# Substitutions in a Minibinder for the Carbon-Monoxide Dehydrogenase Small Subunit

The target is the carbon-monoxide dehydrogenase small subunit from Bacteria, and the binder is a minibinder of 82 residues.

Target sequence: MNVRFTVNGRTHRIDVEPRTSLADALRDRLGLTGTTLGCEHGVCGSCTVLVDGTAVRSCLTLAVQAEGADIRTVEGLADGDELHPLQEAFAAEHALQCGFCTPGFLMLLAGALAEEPELDRDERRLDAVLASNLCRCTGYAGIRRAAARAAERMRADGD

Starting binder sequence: MRRRLRRLAWKALAEAQRRIASGRAMSEAERAAYEAISEILENIEEMDEEELRREARRLAEALAPIDGFEEHRRELEEILRQ

Predicted complex (target, then binder):
């Protein structure tokens, strides 16, 4: 089955079996291995990517469902040499100490903060968003601080 | 209508994925909603306006018996009113 979508600003046309997951297509066909496969059953959220601005679990998404979509992965989060505010904030706040969970949380928060720029100011709302993904290597305190730092930067950069 | 419905379908899929992640078995209603979402996402580029309205209505009906999709249903109603 032929599917066309844009990943990180670049259009791809690939042939996939109808049951090929989006995660497998991104990793195996496009070589974008920053999308991490933890459980492959959707539990951990490490496979989170943005599809048309919405954070979804790519391991529970079929590649054919993403026909015509605009996909962002962690490889596309930076703009050339300029890191995304979330990437800078995660480093500055020491939010995650291993690389396993980081791509999923970065994409989750990138989507959430783009839609809700004041998300960091509502602790209950932020916690509800963060609960979507499991943190296996550190607690959520650093991630919360990183989210707040990034949110302030993104509001200051103005959109 | 197409852009709004596609965006809503992705949001509904994301919520459905979180429920699958919880490990609890899908109800018949949840399975029907998942199928409705999938039909939209796979076919929406080829749907004409009447098909878009029909699928939006079908999704709203599929979501109605399921707790936690109130915002999605409200947006579907707004889409259908345009």
């Amino acid at each position: 089955m032929n599917v066309r979508f844009t990943v990180n600003g670049r259009t791809h046309r690939i042939d996939v079996e109808p049951r090929t997951s989006l995660a497998d297509a991104l990793r195996d066909r496009l070589g974008l291995t920053g999308t991490t496969l933890g459980c492959e059953h959707g539990v951990c959220g490490s496979c989170t990517v943005l599809v048309d601005g919405t954070a979804v679990r790519s391991c529970l998404t079929l590649a054919v469902q993403a026909e015509g979509a605009d996909i962002r992965t962690v490889e596309g989060l930076a703009d050339g040499d300029e890191l995304h505010p979330l990437q800078e904030a995660f480093a500055a706040e020491h939010a995650l100490q291993c690389g396993f969970c980081t791509p999923g949380f970065l994409m989750l928060l990138a989507g959430a903060l783009a839609e809700e720029p004041e998300l960091d100011r509502d602790e209950r709302r932020l916690d509800a968003v963060l609960a979507s993904n499991l943190c296996r290597c550190t607690g959520y305190a650093g991630i919360r601080r990183a989210a707040a730092r990034a949110a302030e930067r993104m509001r200051a950069d103005g959109d | 209508m197409r852009r709004r419905l596609r965006r809503l379908a992705w949001k509904a899929l994301a919520e459905a994925q979180r429920r699958i992640a919880s490990g609890r078995a899908m109800s018949e209603a949840e399975r029907a909603a998942y199928e409705a979402i999938s039909e939209i996402l796979e076919n929406i580029e080829e749907m004409d306006e009447e098909e878009l309205r029909r699928e939006a209505r079908r999704l709203a009906e599929a979501l109605a018996p399921i707790d936690g999709f109130e915002e999605h249903r409200r947006e579907l109603e707004e889409i259908l009113r345009q």

Everything said here about structure or binding, including how each design fares, comes from a model's prediction and not from a laboratory measurement.

## Round 1: Q17F and A21Q

The first reference is the starting design. Both substitutions fall on the binder's helix 1. Q17 lies against target residues R57 and L60, hydrogen-bonds through its side chain to the backbone of both, and forms another hydrogen bond with T61. A21, one helical turn further on, only lightly touches target residues G42, V43 and R57. Q17F replaces a polar amide with an aromatic ring, and A21Q replaces a very small side chain with a longer, polar one.

The double variant is a poorer predicted binder, so the starting design remains the reference. The model no longer settles on a definite placement for the binder, which leaves no new contacts to read. A likely factor is that phenylalanine cannot make the hydrogen bonds of Q17, but A21Q changes at the same time and its share is unknown.

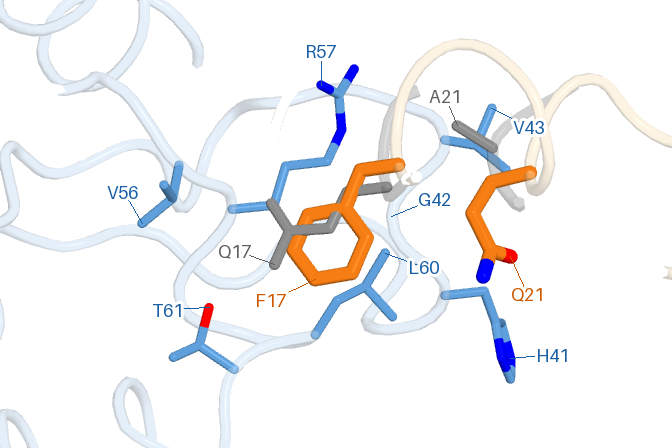
Q17F and A21Q laid onto the earlier design's pose, with the old side chains in gray, the new ones in orange and target residues including G42, V43, R57, L60 and T61 in blue. Here and below, any dashes link polar atoms that lie close in one sampled model; some don't hold up in repeat predictions, and the text doesn't count them.

## Round 2: E45M

E45 sits on helix 2 of the binder and has no steady contact with the target. The substitution exchanges its negative charge for a flexible, uncharged and largely hydrophobic side chain.

By the score, the variant is superior to the reference and takes its place. M45 now rests against target residue E67. Elsewhere on the binder, R6 gains a side-chain hydrogen bond to the backbone of E67, and L41 comes to lie against target residue Q65, while W10 gives up its contact with V56. One plausible reason for the gain is that removing a negative charge close to the target's own negative E67 relieves a repulsion.

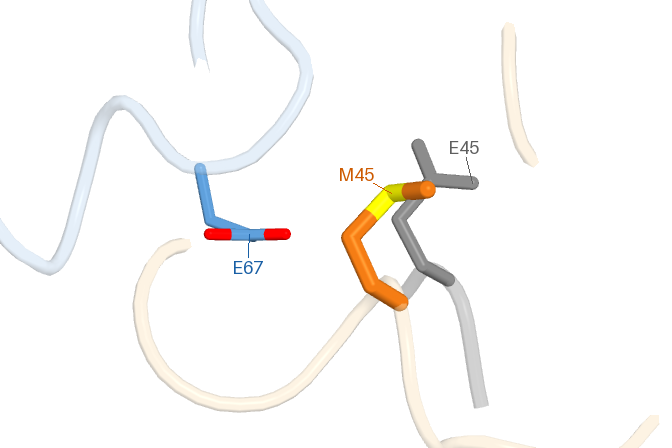
E45M beside target residue E67.

## Round 3: W10M and E46R

W10, on helix 1, is a large aromatic residue lying against target residues V51, T54, T61, Q65 and A66. E46, on helix 2, has no steady target contact. W10M puts a slimmer, flexible side chain in place of the indole, and E46R reverses a charge.

Predicted affinity rises, and the double variant becomes the reference. M10 keeps V51 and T54, regains V56, and leaves T61, Q65 and A66. R46 makes only a slight contact with target residue M1. Methionine is still hydrophobic enough to suit the valines, but the contacts do not show why the pair ranks higher, nor which substitution matters more.

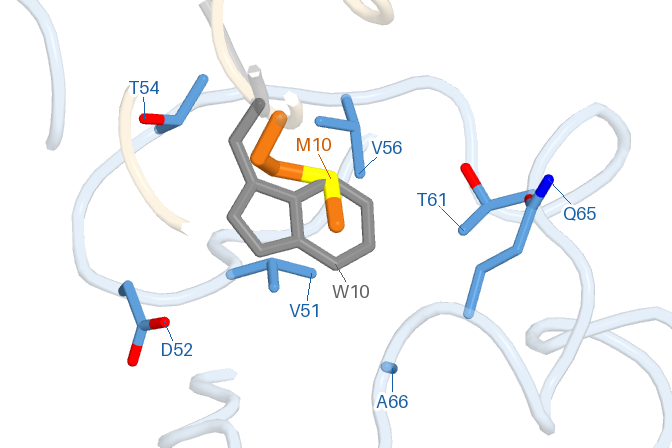
W10M near target residues V51, T54, V56, T61, Q65 and A66.

## Round 4: R6S, Q17Y and R18M

All three positions are on helix 1. R6 forms a salt bridge with target residue D52, hydrogen-bonds through its side chain to the backbone of E67 and G68, and lies against G68. Q17 has the same contacts with R57, L60 and T61 as before. R18 has only light contact with A55, R57 and S132. The variant shortens R6 to a serine, places a phenol ring at position 17 and removes the charge at position 18.

A large predicted loss follows, and the reference is unchanged. The binder has no well-defined position on the target in the model. Serine is too short and lacks the charge to replace R6's salt bridge, and tyrosine is much bulkier than glutamine; either could contribute, but the three substitutions cannot be separated.

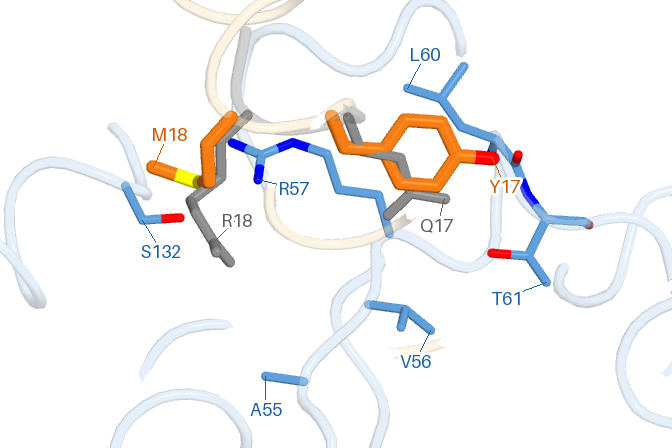
Q17Y and R18M laid onto the earlier design's pose, with target residues A55, R57, L60, T61 and S132 among those drawn.

## Round 5: R7K and E42Y

R7, on helix 1, lightly touches target residue D52. E42, on helix 2, forms a salt bridge with the target's R19 and lies against the target's Q65. R7K keeps the positive charge, whereas E42Y trades a negative charge for an aromatic ring.

This pair is expected to be a stronger binder and is carried forward as the new reference. K7 touches D52 as lightly as the arginine did. Y42 leaves R19 and Q65 and lies instead against target residues M1, L62 and V64, while the backbone of binder residue S38 gains a hydrogen bond to Q65. The aromatic ring probably suits this hydrophobic trio better than a carboxylate would, although R7K was not tested separately.

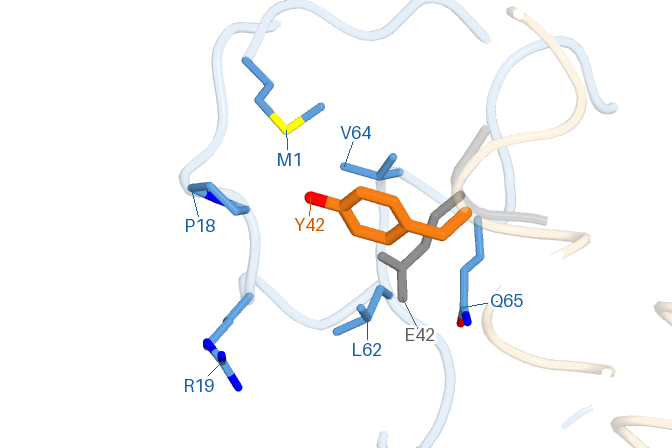
E42Y with target residues M1, R19, L62, V64 and Q65.

## Round 6: L13S and L41T

L13 on helix 1 grazes target residues T61 and Q65. L41 on helix 2 lies more firmly against Q65. Both substitutions replace a leucine with a smaller, hydroxyl-bearing residue.

The variant is far inferior by the score, and the reference stays. No reliable arrangement of the complex emerges from the prediction. The loss of hydrophobic surface at two positions at once is a reasonable explanation, but the round cannot say which leucine counts for more.

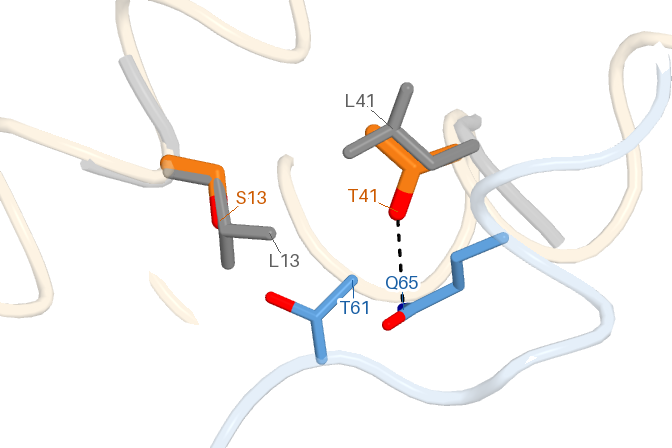
L13S and L41T near target residues T61 and Q65.

## Round 7: Q17H, I20V and R46M

Q17 still holds R57, L60 and T61. I20, also on helix 1, makes light contact with target residues H41 and L60, and R46 on helix 2 barely reaches M1. Histidine is polar but carries a ring, valine is slightly smaller than isoleucine, and methionine removes the arginine's charge.

Predicted affinity falls a long way, so nothing is carried forward. The model again gives the binder no definite placement. Histidine can form hydrogen bonds, so polarity alone does not seem to be enough at position 17; its different shape may matter, though two other positions also changed.

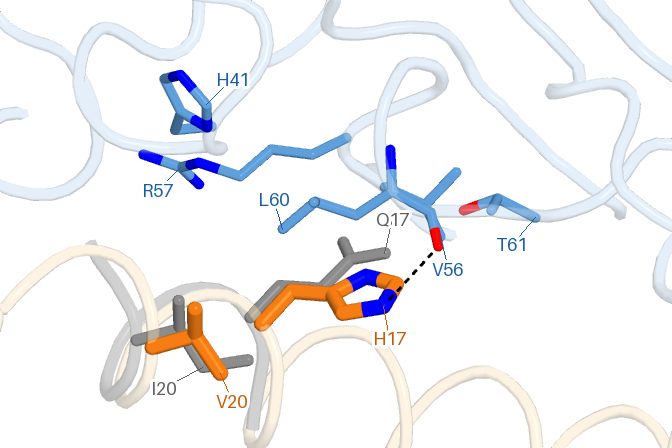
Q17H and I20V with target residues H41, R57, L60 and T61.

## Round 8: Q17E

Here Q17 changes alone. Its contacts are the familiar ones: side-chain hydrogen bonds to the backbone of R57 and L60, another to T61, and close packing against R57 and L60. Glutamate is almost the same size as glutamine but normally carries a negative charge.

The outcome is a large predicted loss, and the reference holds. The confident pose disappears with this single substitution, so here the effect belongs to position 17. Since size hardly changes, the likely reason is the exchange of a neutral amide, able both to donate and to accept hydrogen bonds, for a charged group that only accepts them.

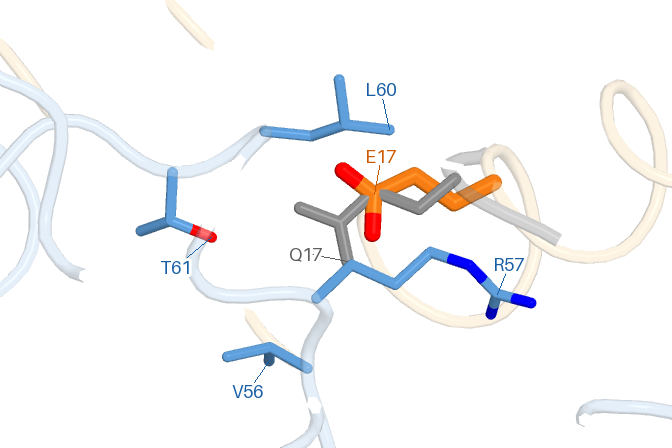
Q17E laid onto the earlier design's pose, with target residues V56, R57, L60 and T61.

## Round 9: L8T

L8 is on helix 1 but has no steady contact with the target. Threonine is smaller and more polar.

The score is essentially level with that of the reference, which is kept. T8 has no steady target contact either. Elsewhere, binder residue K11 loses its salt bridge with target residue E115, yet the ranking hardly moves, which suggests that this charge pair carries little weight in the prediction.

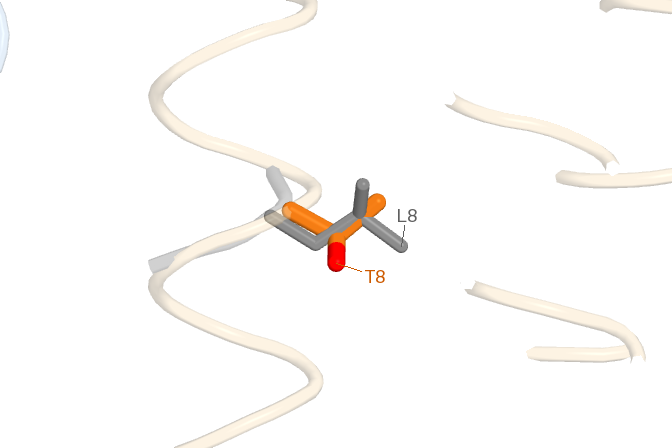
L8T, with no target residue close enough to be drawn.

## Round 10: R31E

R31, on helix 2, has no steady contact with the target. The substitution turns a positive charge into a negative one.

Predicted binding is about the same, and the reference does not change. E31 also stays clear of the target, while R6 picks up a contact with G68. A charge reversal this far from the partner would be expected to matter little.

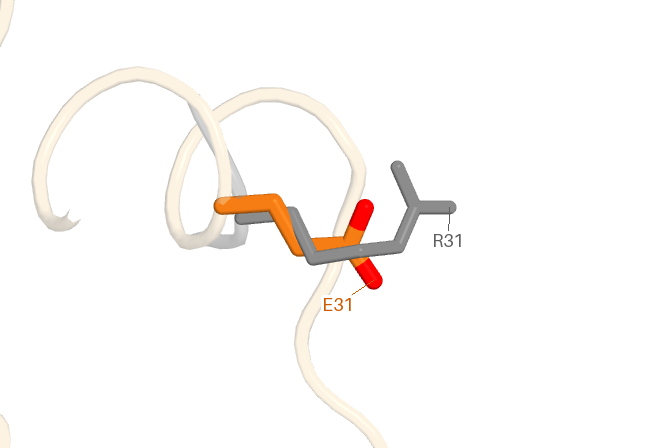
R31E, with no target residue close enough to be drawn.

## Round 11: R6Q, R31E and I66V

R6 pairs with target residue D52 and hydrogen-bonds through its side chain to the backbone of E67 and G68. R31 and I66, the latter in a loop of the binder, have no steady target contact. R6Q gives up a charge but stays polar, R31E returns from the previous round, and I66V trims a hydrophobic side chain slightly.

The triple variant is a better predicted binder and becomes the reference. Q6 keeps the hydrogen bond to the backbone of E67 but not the one to G68. The salt bridge with D52 passes to binder residue R3, and K11 now lies against T54 as M10 withdraws from it. The handover to R3 may explain why losing the charge at position 6 is tolerated. R31E alone made no difference, but the round does not divide the gain between R6Q, I66V and their combination.

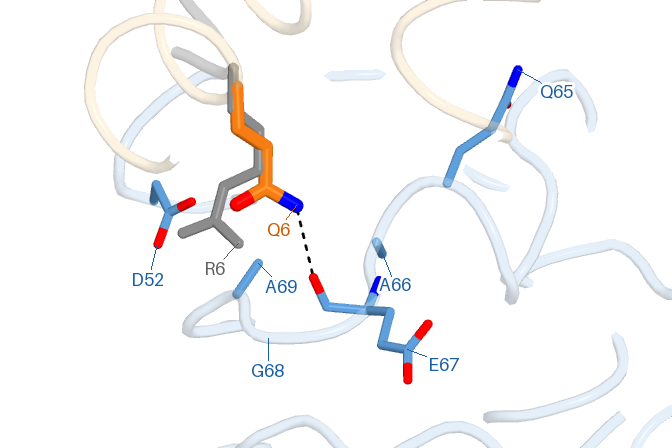
R6Q near target residues D52, E67 and G68.

## Round 12: L13I, Q17M and R18K

These positions are all on helix 1. L13 grazes T61 and Q65, Q17 keeps its hydrogen bonds and packing at R57, L60 and T61, and R18 lightly touches R57 and S132. L13I changes only the branching of the side chain, R18K keeps the charge, and Q17M keeps roughly the length of glutamine without its amide.

The variant is expected to be a much weaker binder, and the reference remains. The predicted complex loses its definite arrangement. Methionine's lack of an amide to satisfy the polar contacts is the likeliest cause, since the other two substitutions are conservative, but they were not tested apart.

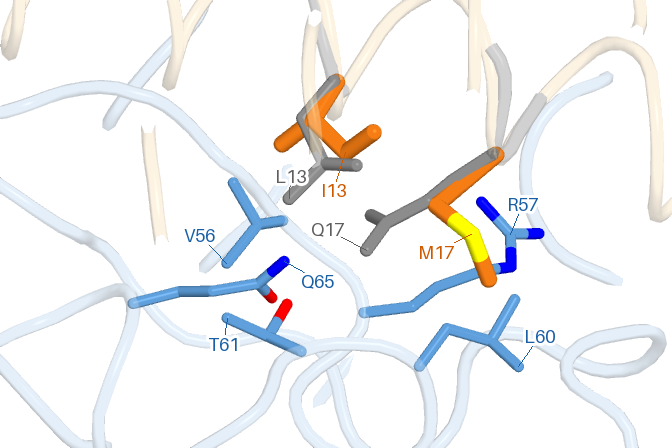
L13I and Q17M laid onto the earlier design's pose, with target residues R57, L60, T61 and Q65.

## Round 13: L8T and E55D

L8T appears again, now in the newer reference, together with E55D on helix 3. Neither L8 nor E55 has steady contact with the target. E55D keeps the negative charge on a shorter side chain.

The prediction shows no real change, and the reference stays as it is. T8 and D55 remain without steady target contacts, which fits the flat result.

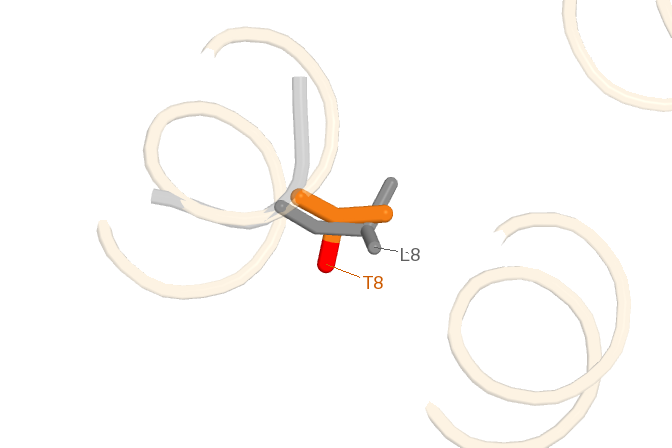
L8T, with no target residue close enough to be drawn.

## Round 14: I20W, A21L and L41I

I20 lightly touches target residues H41 and L60, A21 lies against V43, and on helix 2 L41 lies against Q65. I20W and A21L both add bulk on helix 1, while L41I rearranges a side chain of equal size.

A large predicted loss results, and the reference is retained. No trustworthy pose remains. Added bulk where the helix already meets the target is a plausible cause, but L41I may also contribute.

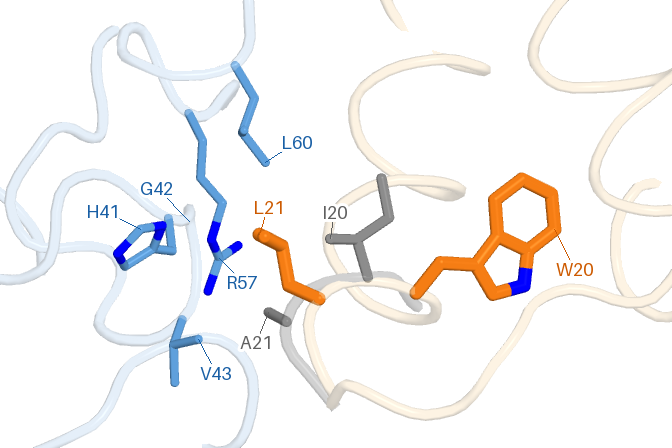
I20W and A21L laid onto the earlier design's pose, with target residues H41, G42, V43, R57 and L60.

## Round 15: K7R, L41V and R46K

K7 on helix 1 now lies against target residue D52. L41 meets Q65, and R46 has slight contact with M1, V64 and E67. K7R and R46K preserve positive charge, and L41V shortens a hydrophobic side chain.

Despite these mild exchanges, the variant is far poorer as a predicted binder, and the reference stands. The model finds no settled binding position. The earlier contacts do not explain so large a drop, and the round cannot assign it to one residue.

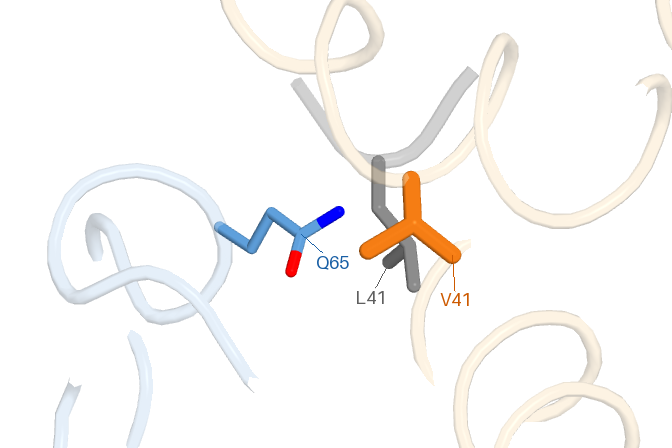
L41V near target residue Q65.

## Round 16: K7L, Q17N and R46Y

K7 lies against D52, Q17 holds R57, L60 and T61, and R46 lightly touches M1, V64 and E67. K7L and R46Y each remove a positive charge. Q17N keeps the amide but on a shorter side chain.

Predicted affinity drops sharply, with no change of reference. The binder's placement becomes uncertain. Asparagine may be too short to reach the partners of Q17, although the lost charges at positions 7 and 46 could also matter.

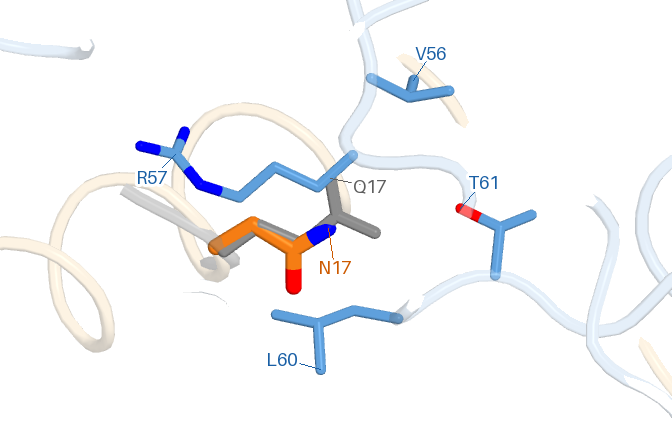
Q17N laid onto the earlier design's pose, with target residues V56, R57, L60 and T61.

## Round 17: R3H, Q17W and I20L

R3 forms the salt bridge with D52, Q17 makes its usual contacts, and I20 grazes H41 and L60. R3H gives up a full positive charge for a mostly neutral ring, Q17W brings in the largest side chain, and I20L changes only the branching.

The variant is much inferior by the score, and the reference is kept. Once more there is no dependable pose. Tryptophan's bulk at position 17 and the weakened charge at position 3 are both possible reasons, and the round does not separate them.

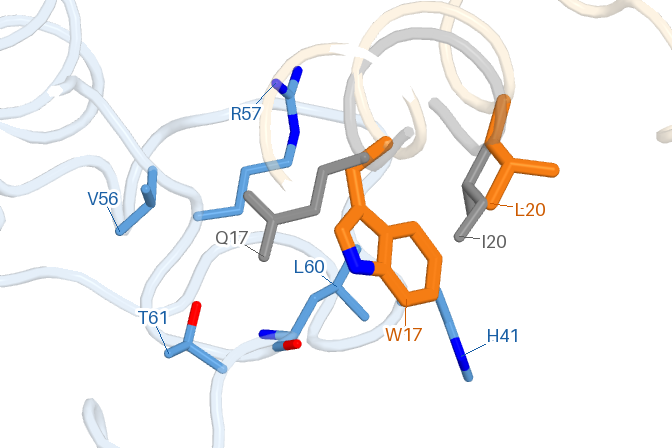
Q17W and I20L laid onto the earlier design's pose, with target residues H41, R57, L60 and T61.

## The Design Carried Through

The overall best is the design from Round 11. It differs from the start by R6Q, R7K, W10M, R31E, E42Y, E45M, E46R and I66V, and is predicted to be a far stronger binder than the starting design, with a confident modelled interface.

Final binder sequence: MRRRLQKLAMKALAEAQRRIASGRAMSEAEEAAYEAISEILYNIMRMDEEELRREARRLAEALAPVDGFEEHRRELEEILRQ

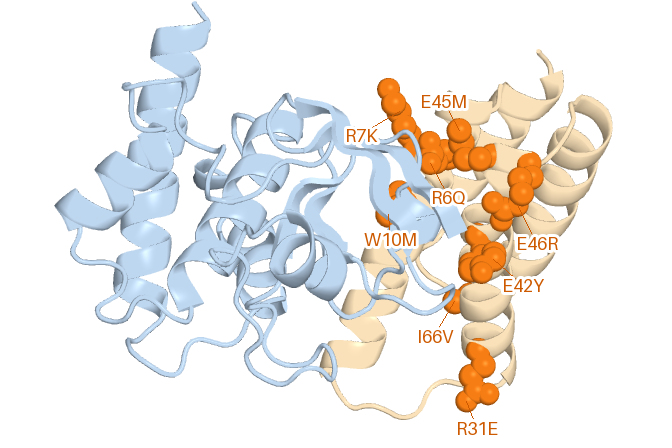
The whole final complex, with the target in pale blue, the binder in pale orange and the side chains that differ from the start as orange spheres.

## What This Target Favors in a Binder

The predictions point most clearly to Q17 on helix 1, facing R57, L60 and T61. They favor a neutral amide at glutamine's length. Glutamate fails there on its own, and aromatic, methionine, histidine and asparagine replacements all rank lower, though always alongside other changes.

Near V51 and V56, a flexible hydrophobic residue such as M10 is favored over tryptophan, with the doubt that E46R arrived with it. On helix 2, Y42 suits the hydrophobic patch of M1, L62 and V64, and M45 is preferred to a glutamate beside the negative E67. L41, against Q65, is best left as leucine: threonine, isoleucine and valine all appear in much weaker variants, but never alone.

Around D52, positive charge from R3 and K7 looks suitable, while Q6 can hold the backbone of E67 without a charge. Small A21 beside V43 and the neighboring I20 are also safest unchanged, again without isolated tests. Positions away from the target, such as 8 and 31, have little predicted effect. The main things to avoid are a charge or a ring at position 17, negative charge near E67, and several simultaneous changes to helix 1 residues that already touch the target.